# Tuning an antibody against the sulfurtransferase PspE

An isoleucine sits where a short loop meets a helix in PspE, a bacterial thiosulfate sulfurtransferase, and both chains of the starting antibody Fv converge on it. All structures and outcomes here are computed predictions about the interface, not measurements.

Target: MGLFTLLHSTDINAGVAKYTKTNGAVLLDVRTVEEYRDGHIEGSINLPLDRITAIENTVKDKNTPLFVHCHSGIRSGQAVSYLKRKGYTKIENIGGIKSYGGKVVRS

Starting antibody: VH: EVQLVQSGAEVKKPGASVKVSCKASGYTFTSYTIHWVRQAPGQGLEWIGGILLYIDEQIYRRKFQGRVTMTADTSTSTVYMELSSLRSEDTAVYYCARDDHDAFGYWGQGTLVTVSS VL: DVQVTQSPSSLSASVGDRVTITCRSSQSLLDSNIPYYLSWYLHKPGKAPQLLIYEVSNRASGVPDRFSGSGSGTDFTLTISSLQPEDFATYYCMQRTWNSSTFGQGTKVEIK

Numbering runs sequentially along each chain rather than following an antibody scheme, and that isoleucine is target Ile74. Antibody residues are marked heavy-chain or light-chain. Each mutant is made from, and compared with, the best design so far, called the baseline.

## Heavy-chain Ser31Asp and Asp102Thr

Q: Heavy-chain Ser31 hydrogen-bonds to target Asp50, while heavy-chain Asp102 hydrogen-bonds to target Ser72 and touches Ile74. Can these mutations be regarded as beneficial?

A: No, they are predicted to be detrimental, and the baseline stays. No reliable pose emerges, but an aspartate facing target Asp50 may be repelled.

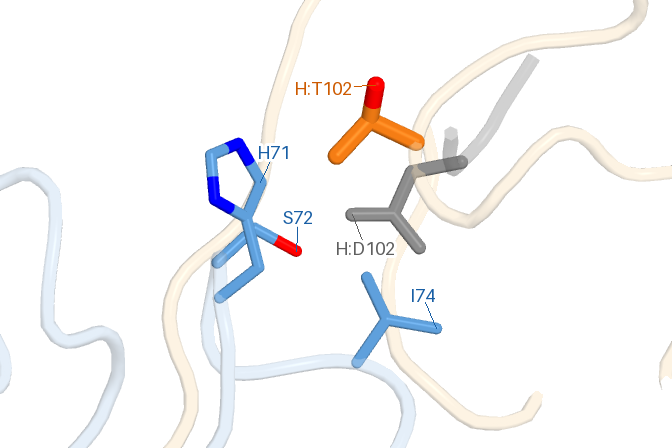
Heavy-chain Asp102Thr, with the old side chain gray, the new one orange, and target His71, Ser72 and Ile74 blue. These views use one predicted model apiece and draw its polar contacts as dashes; the text counts only contacts that most of the models share.

## Heavy-chain Tyr54Phe and light-chain Ile34Val

Q: Heavy-chain Tyr54 rests against target Leu49 and Asp50 and hydrogen-bonds to Gln78; light-chain Ile34 makes no lasting contact. Does the mutant hold on as well as before?

A: Yes, it is predicted to hold on even better, and it becomes the baseline. Phenylalanine keeps the packing without the hydrogen bond, suggesting the hydroxyl is dispensable. The pose shifts, and heavy-chain His101 meets target Arg75. Either mutation could be responsible.

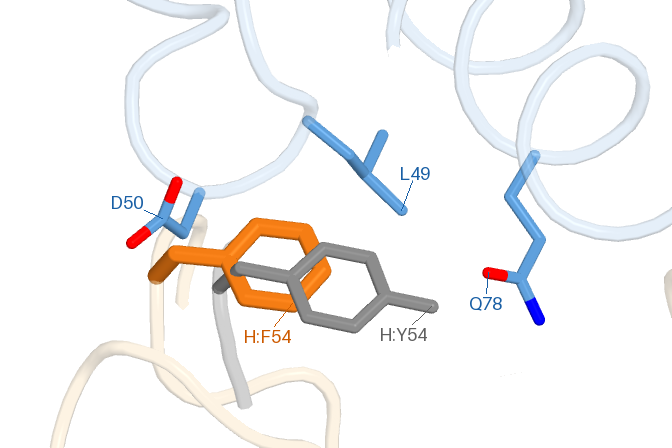
Heavy-chain Tyr54Phe beside target Leu49, Asp50 and Gln78.

## Light-chain Glu55Ala and Arg96Leu

Q: Light-chain Glu55 hydrogen-bonds to target His71, and light-chain Arg96 lies against target Ile74. How do these mutations affect the bound state?

A: The modelled complex is strongly destabilised, with no dependable pose. Alanine cannot supply the hydrogen bond, which may contribute.

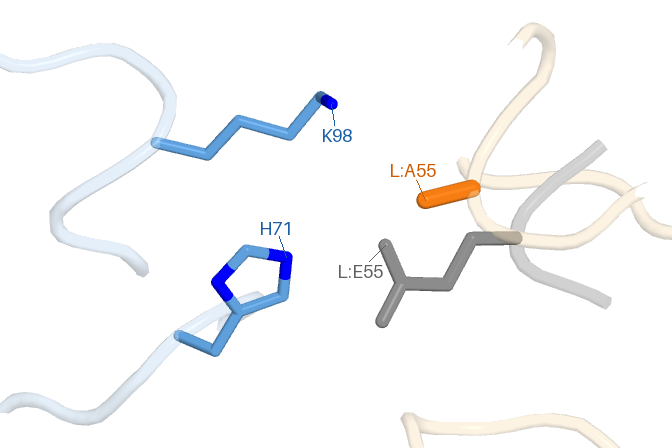
Light-chain Glu55Ala with target His71 and Lys98.

## Heavy-chain Glu57Val and light-chain Tyr36Trp

Q: Heavy-chain Glu57 forms a salt bridge with target Arg85, and light-chain Tyr36 grazes target Ser72. Does this mutant enhance binding?

A: No, predicted binding falls sharply, and the pose is uncertain. Valine cannot pair with a charge, and tryptophan may crowd the target loop.

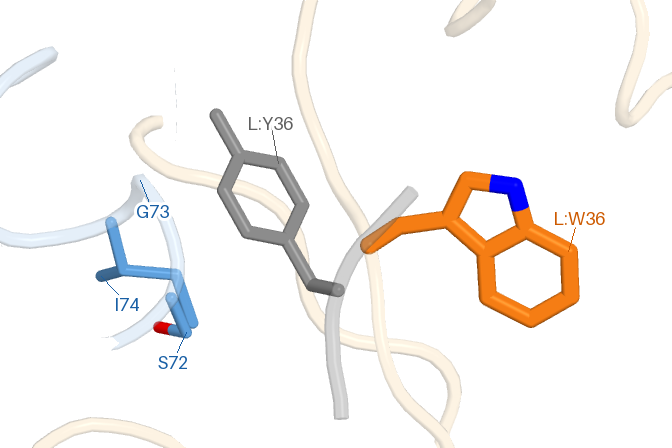
Light-chain Tyr36Trp beside target Ser72, Gly73 and Ile74.

## Light-chain Tyr37Gly and Trp98Tyr

Q: Light-chain Tyr37 contacts target Ser72. Light-chain Trp98 covers target Ile74, Gly77, Gln78 and Ser81, with a backbone hydrogen bond to Gln78. Are these mutations beneficial for engagement?

A: No, they are predicted to be highly detrimental. The new contacts are unresolved, but both side chains shrink, probably sacrificing packing along the loop and helix.

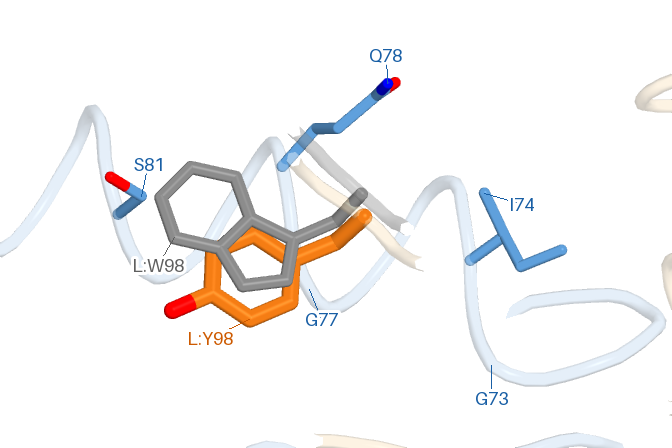
Light-chain Trp98Tyr with target Ile74, Gly77, Gln78 and Ser81.

## Heavy-chain Phe54Leu and Ile55Met, light-chain Arg96Phe

Q: Heavy-chain Phe54 touches target Leu49 and Asp50, heavy-chain Ile55 meets target Tyr82, and light-chain Arg96 meets target Ile74. Does the mutant keep its hold?

A: No, its expected hold is far weaker, and it cannot be placed reliably. All the replacements are hydrophobic, so shape may matter more than greasiness.

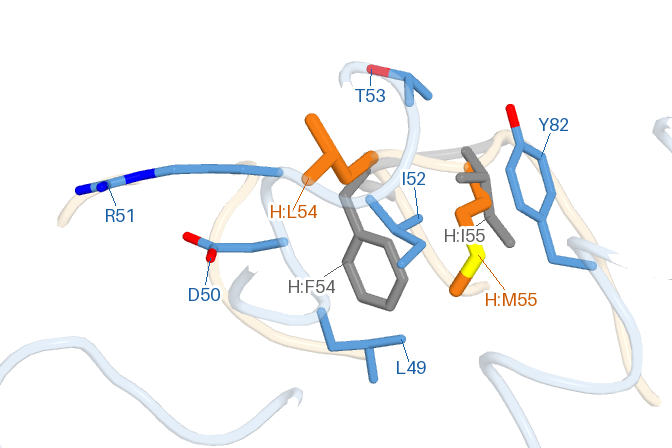
Heavy-chain Phe54Leu and Ile55Met, overlaid on the earlier pose, near target Leu49, Asp50 and Tyr82.

## Heavy-chain Ser31His and light-chain Tyr36Leu

Q: Heavy-chain Ser31 touches and hydrogen-bonds to target Asp50, while light-chain Tyr36 brushes target Ser72. What is the impact on the bound state?

A: It is predicted to be destabilised, with no clear pose. Histidine may be too large to reproduce serine's close hydrogen bond.

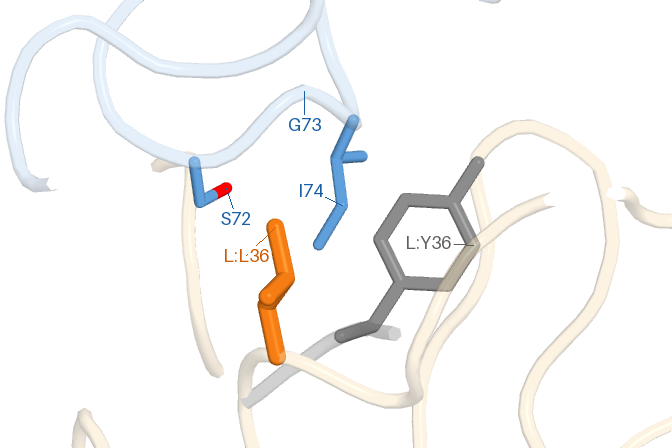
Light-chain Tyr36Leu, overlaid on the earlier pose, near target Ser72, Gly73 and Ile74.

## Light-chain Tyr36Phe and Glu55Gly

Q: Light-chain Tyr36 skims target Ser72, and light-chain Glu55 touches and hydrogen-bonds to target His71. Do these mutations enhance binding?

A: No, they reduce predicted binding. The pose shifts; phenylalanine still skims target Ser72, but glycine makes no stable contact. Losing the interaction with target His71 seems the likelier cause.

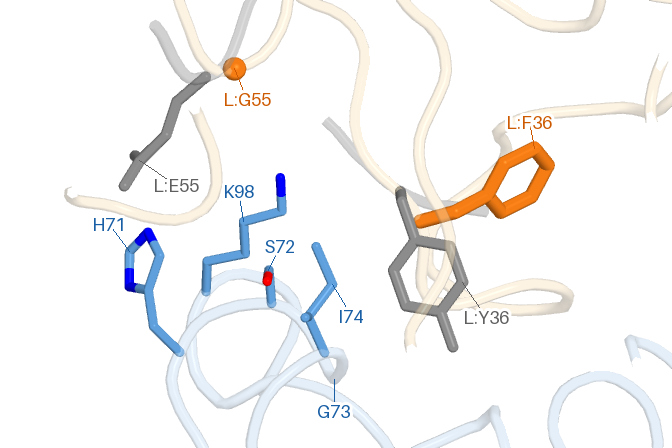
Light-chain Tyr36Phe and Glu55Gly with target His71, Ser72 and Lys98.

## Heavy-chain Ser31Asn and Leu52Met, light-chain Tyr36Phe

Q: Heavy-chain Ser31 hydrogen-bonds to target Asp50, heavy-chain Leu52 leans on target Gln78, and light-chain Tyr36 grazes target Ser72. Can this combination be considered beneficial?

A: No, it is computed to be very detrimental. No trustworthy pose is available, though the longer asparagine and methionine could disturb close contacts.

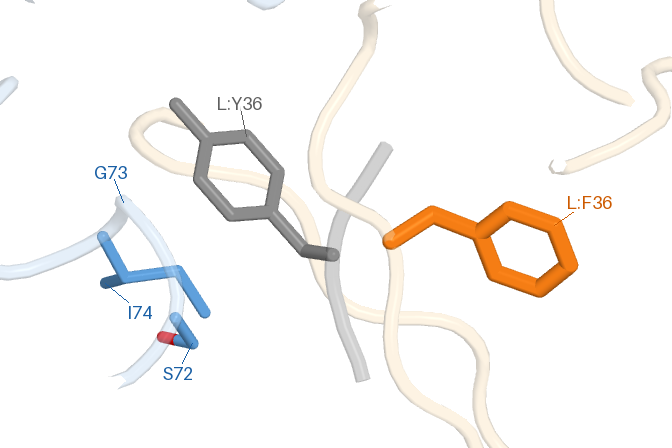
Light-chain Tyr36Phe beside target Ser72, Gly73 and Ile74.

## Light-chain Arg96Tyr and Trp98His

Q: Light-chain Arg96 and Trp98 both touch target Ile74, and the tryptophan extends along the helix to target Ser81. Does the mutant hold on equally well?

A: No, it is predicted to hold on far less well, and its placement is unclear. Histidine, like tyrosine earlier, may be too small to cover the surface around target Gly77.

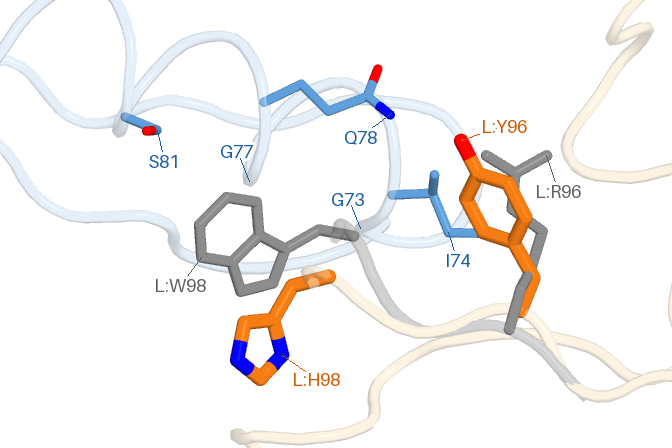
Light-chain Arg96Tyr and Trp98His, overlaid on the earlier pose, with target Ile74, Gly77, Gln78 and Ser81.

## Heavy-chain Phe54His and Glu57Leu

Q: Heavy-chain Phe54 lies against target Leu49 and Asp50, and heavy-chain Glu57 pairs with target Arg85. How does the bound state respond?

A: It is greatly destabilised in the prediction, leaving the contacts uncertain. Leucine, like valine, cannot form the salt bridge, and polar histidine may suit target Leu49 poorly.

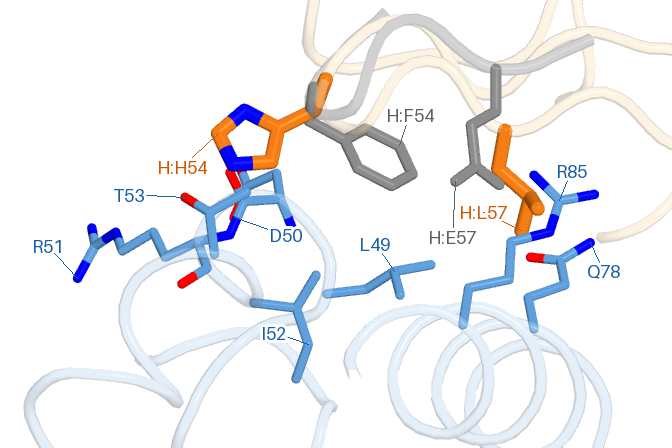
Heavy-chain Phe54His and Glu57Leu with target Leu49, Asp50 and Arg85.

## Light-chain Tyr37Asp and Arg96Ser

Q: Light-chain Tyr37 rests on target Ser72, and light-chain Arg96 on target Ile74. Does this mutant strengthen binding?

A: No, expected binding is much weaker, with no settled pose. Both short, polar replacements may fail to reach the surface their predecessors cover.

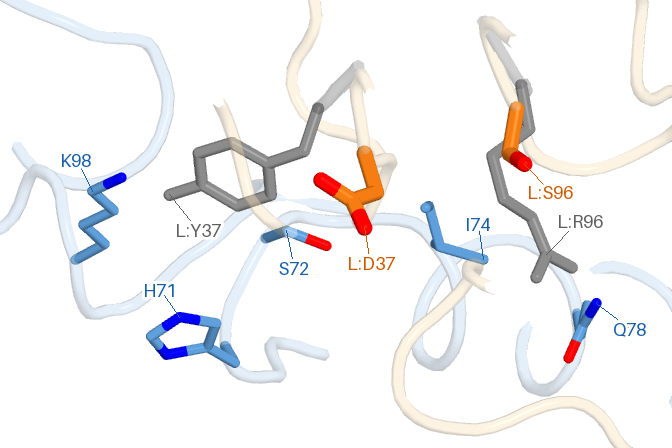
Light-chain Tyr37Asp and Arg96Ser, overlaid on the earlier pose, with target Ser72, Ile74 and Lys98.

## Heavy-chain Ser31Asp, light-chain Tyr36Asn and Tyr37Trp

Q: Heavy-chain Ser31 hydrogen-bonds to target Asp50, while light-chain Tyr37 and, faintly, Tyr36 touch target Ser72. Do these mutations benefit engagement?

A: No, they are predicted to be strongly detrimental. The geometry is unresolved, but repulsion from target Asp50 and crowding by tryptophan are plausible causes.

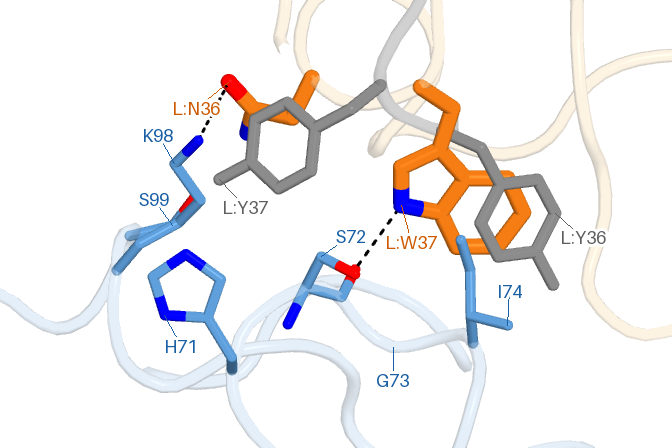
Light-chain Tyr36Asn and Tyr37Trp near target His71, Ser72, Ile74 and Lys98.

## Heavy-chain Thr33Ile, light-chain Pro35Ser and Tyr37Glu

Q: Heavy-chain Thr33 makes no persistent contact, light-chain Pro35 brushes target Ser72, and light-chain Tyr37 rests against that serine. Does the mutant hold on as well as before?

A: Yes, its predicted hold is better, and it becomes the baseline. In a shifted pose, light-chain Glu37 touches target Ser72 and Ile74 and forms a salt bridge with Lys98. Light-chain Ser35 meets target Gly73, heavy-chain Ile33 grazes target Gln78, and heavy-chain His101 leaves target Arg75.

The salt bridge plausibly helps, with glutamate reaching farther than the earlier aspartate, but neither mutation is tested alone.

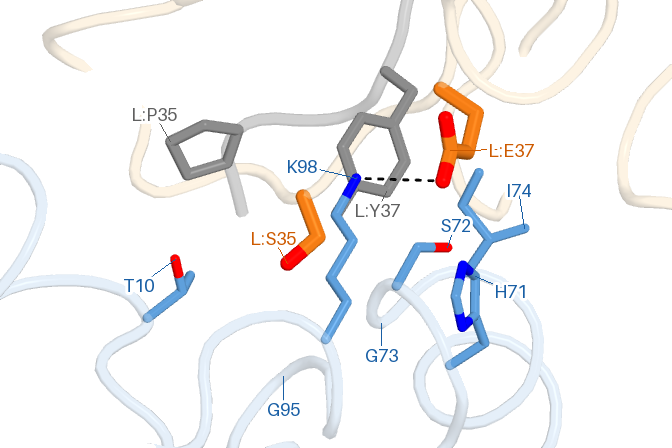
Light-chain Pro35Ser and Tyr37Glu with target Ser72, Gly73, Ile74 and Lys98.

## Heavy-chain Ile33Thr, light-chain Ser35Gly and Arg96Leu

Q: Heavy-chain Ile33 skims target Gln78, light-chain Ser35 contacts target Gly73, and light-chain Arg96 contacts target Ile74. How would you characterise the impact on the bound state?

A: The modelled complex is destabilised. Threonine loses contact, glycine only brushes target Ser72, Gly73 and Ile74, and light-chain Glu55 loses its hydrogen bond to target His71. Leucine still meets target Ile74, so a looser fit around the loop may explain the decline.

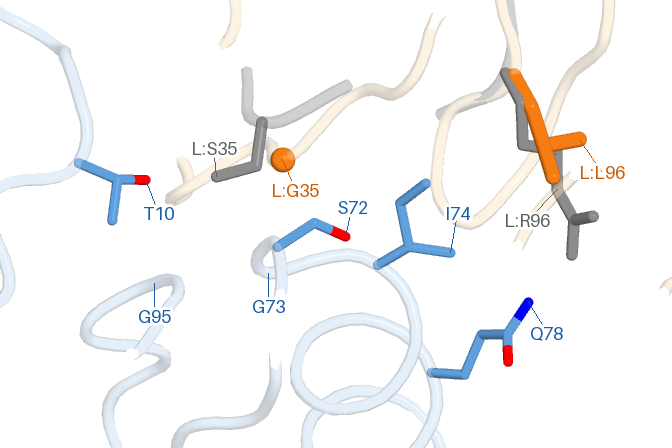
Light-chain Ser35Gly and Arg96Leu near target Ser72, Gly73 and Ile74.

## Light-chain Leu38Ile and Ser101Ala

Q: Neither light-chain Leu38 nor light-chain Ser101 consistently touches the target. Does this mutant enhance binding?

A: Yes, it enhances predicted binding and becomes the baseline. The new residues also lack stable target contacts, so direct interactions do not explain the gain. Light-chain Asn33 now meets target Thr10, perhaps through a subtle loop adjustment.

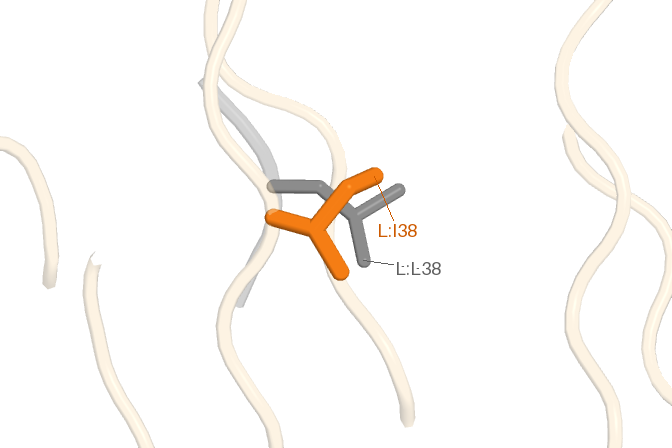
Light-chain Leu38Ile, with no target residue near enough to draw.

## Heavy-chain Leu52Gln and Glu57Gln, light-chain Thr97Phe

Q: Heavy-chain Leu52 contacts target Gln78, heavy-chain Glu57 pairs with target Arg85, and light-chain Thr97 grazes target Ile74. Can these mutations be regarded as beneficial?

A: No, they are predicted to be severely detrimental, and the baseline stays. No reliable pose emerges. Neutralising the glutamate may contribute, as may lost hydrophobic packing or phenylalanine's bulk.

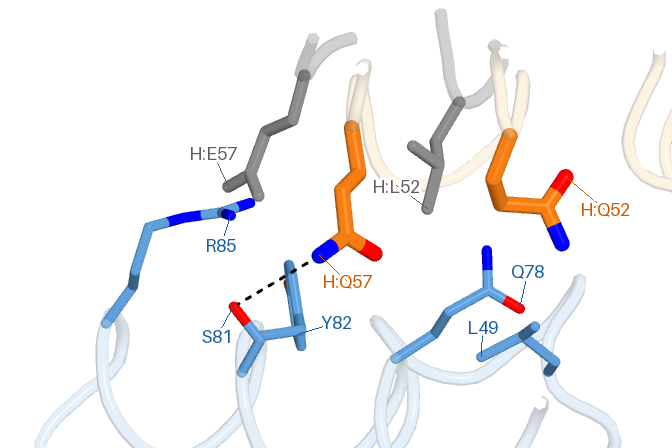
Heavy-chain Leu52Gln and Glu57Gln with target Gln78, Tyr82 and Arg85.

## The resulting design

The best design carries heavy-chain Thr33Ile and Tyr54Phe, plus light-chain Ile34Val, Pro35Ser, Tyr37Glu, Leu38Ile and Ser101Ala. Its predicted binding is far better than the starting antibody's, although confidence in the interface is moderate.

Final antibody: VH: EVQLVQSGAEVKKPGASVKVSCKASGYTFTSYIIHWVRQAPGQGLEWIGGILLFIDEQIYRRKFQGRVTMTADTSTSTVYMELSSLRSEDTAVYYCARDDHDAFGYWGQGTLVTVSS VL: DVQVTQSPSSLSASVGDRVTITCRSSQSLLDSNVSYEISWYLHKPGKAPQLLIYEVSNRASGVPDRFSGSGSGTDFTLTISSLQPEDFATYYCMQRTWNSATFGQGTKVEIK

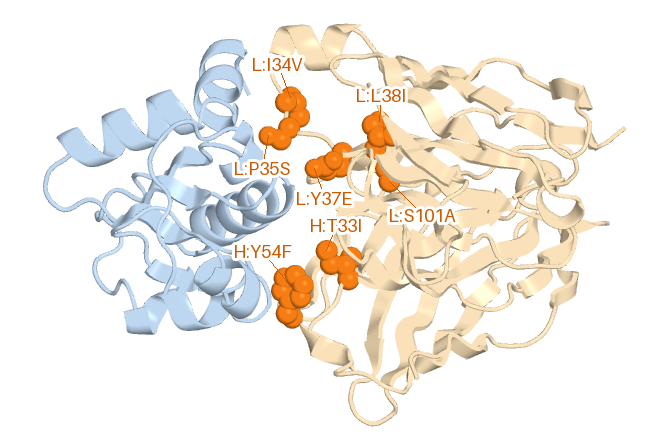
The whole complex, with the target pale blue, the antibody pale orange, and side chains that differ from the start as orange spheres.

## What PspE wants from a binder

Along the target helix, the predictions favor a broad aromatic ring, light-chain Trp98, spanning target Ile74 to Ser81. Light-chain Arg96 and heavy-chain Asp102 also surround that isoleucine. Hydrophobic heavy-chain Leu52, Phe54 and Ile55 cover target Gln78, Leu49 and Tyr82, respectively.

Around this core, they favor glutamates at heavy-chain 57 and light-chain 37, paired with target Arg85 and Lys98. Small polar residues supply hydrogen bonds: heavy-chain Ser31 to target Asp50, light-chain Ser35 to the backbone of target Ser72, and light-chain Asn33 to target Thr10.

They disfavor mutants that shrink light-chain Trp98, replace light-chain Arg96, neutralise heavy-chain Glu57 or enlarge heavy-chain Ser31. Trimming light-chain Glu55 also accompanies poorer predictions, although it is not among the final contacts. Because every mutant combines mutations, each of these preferences remains an inference.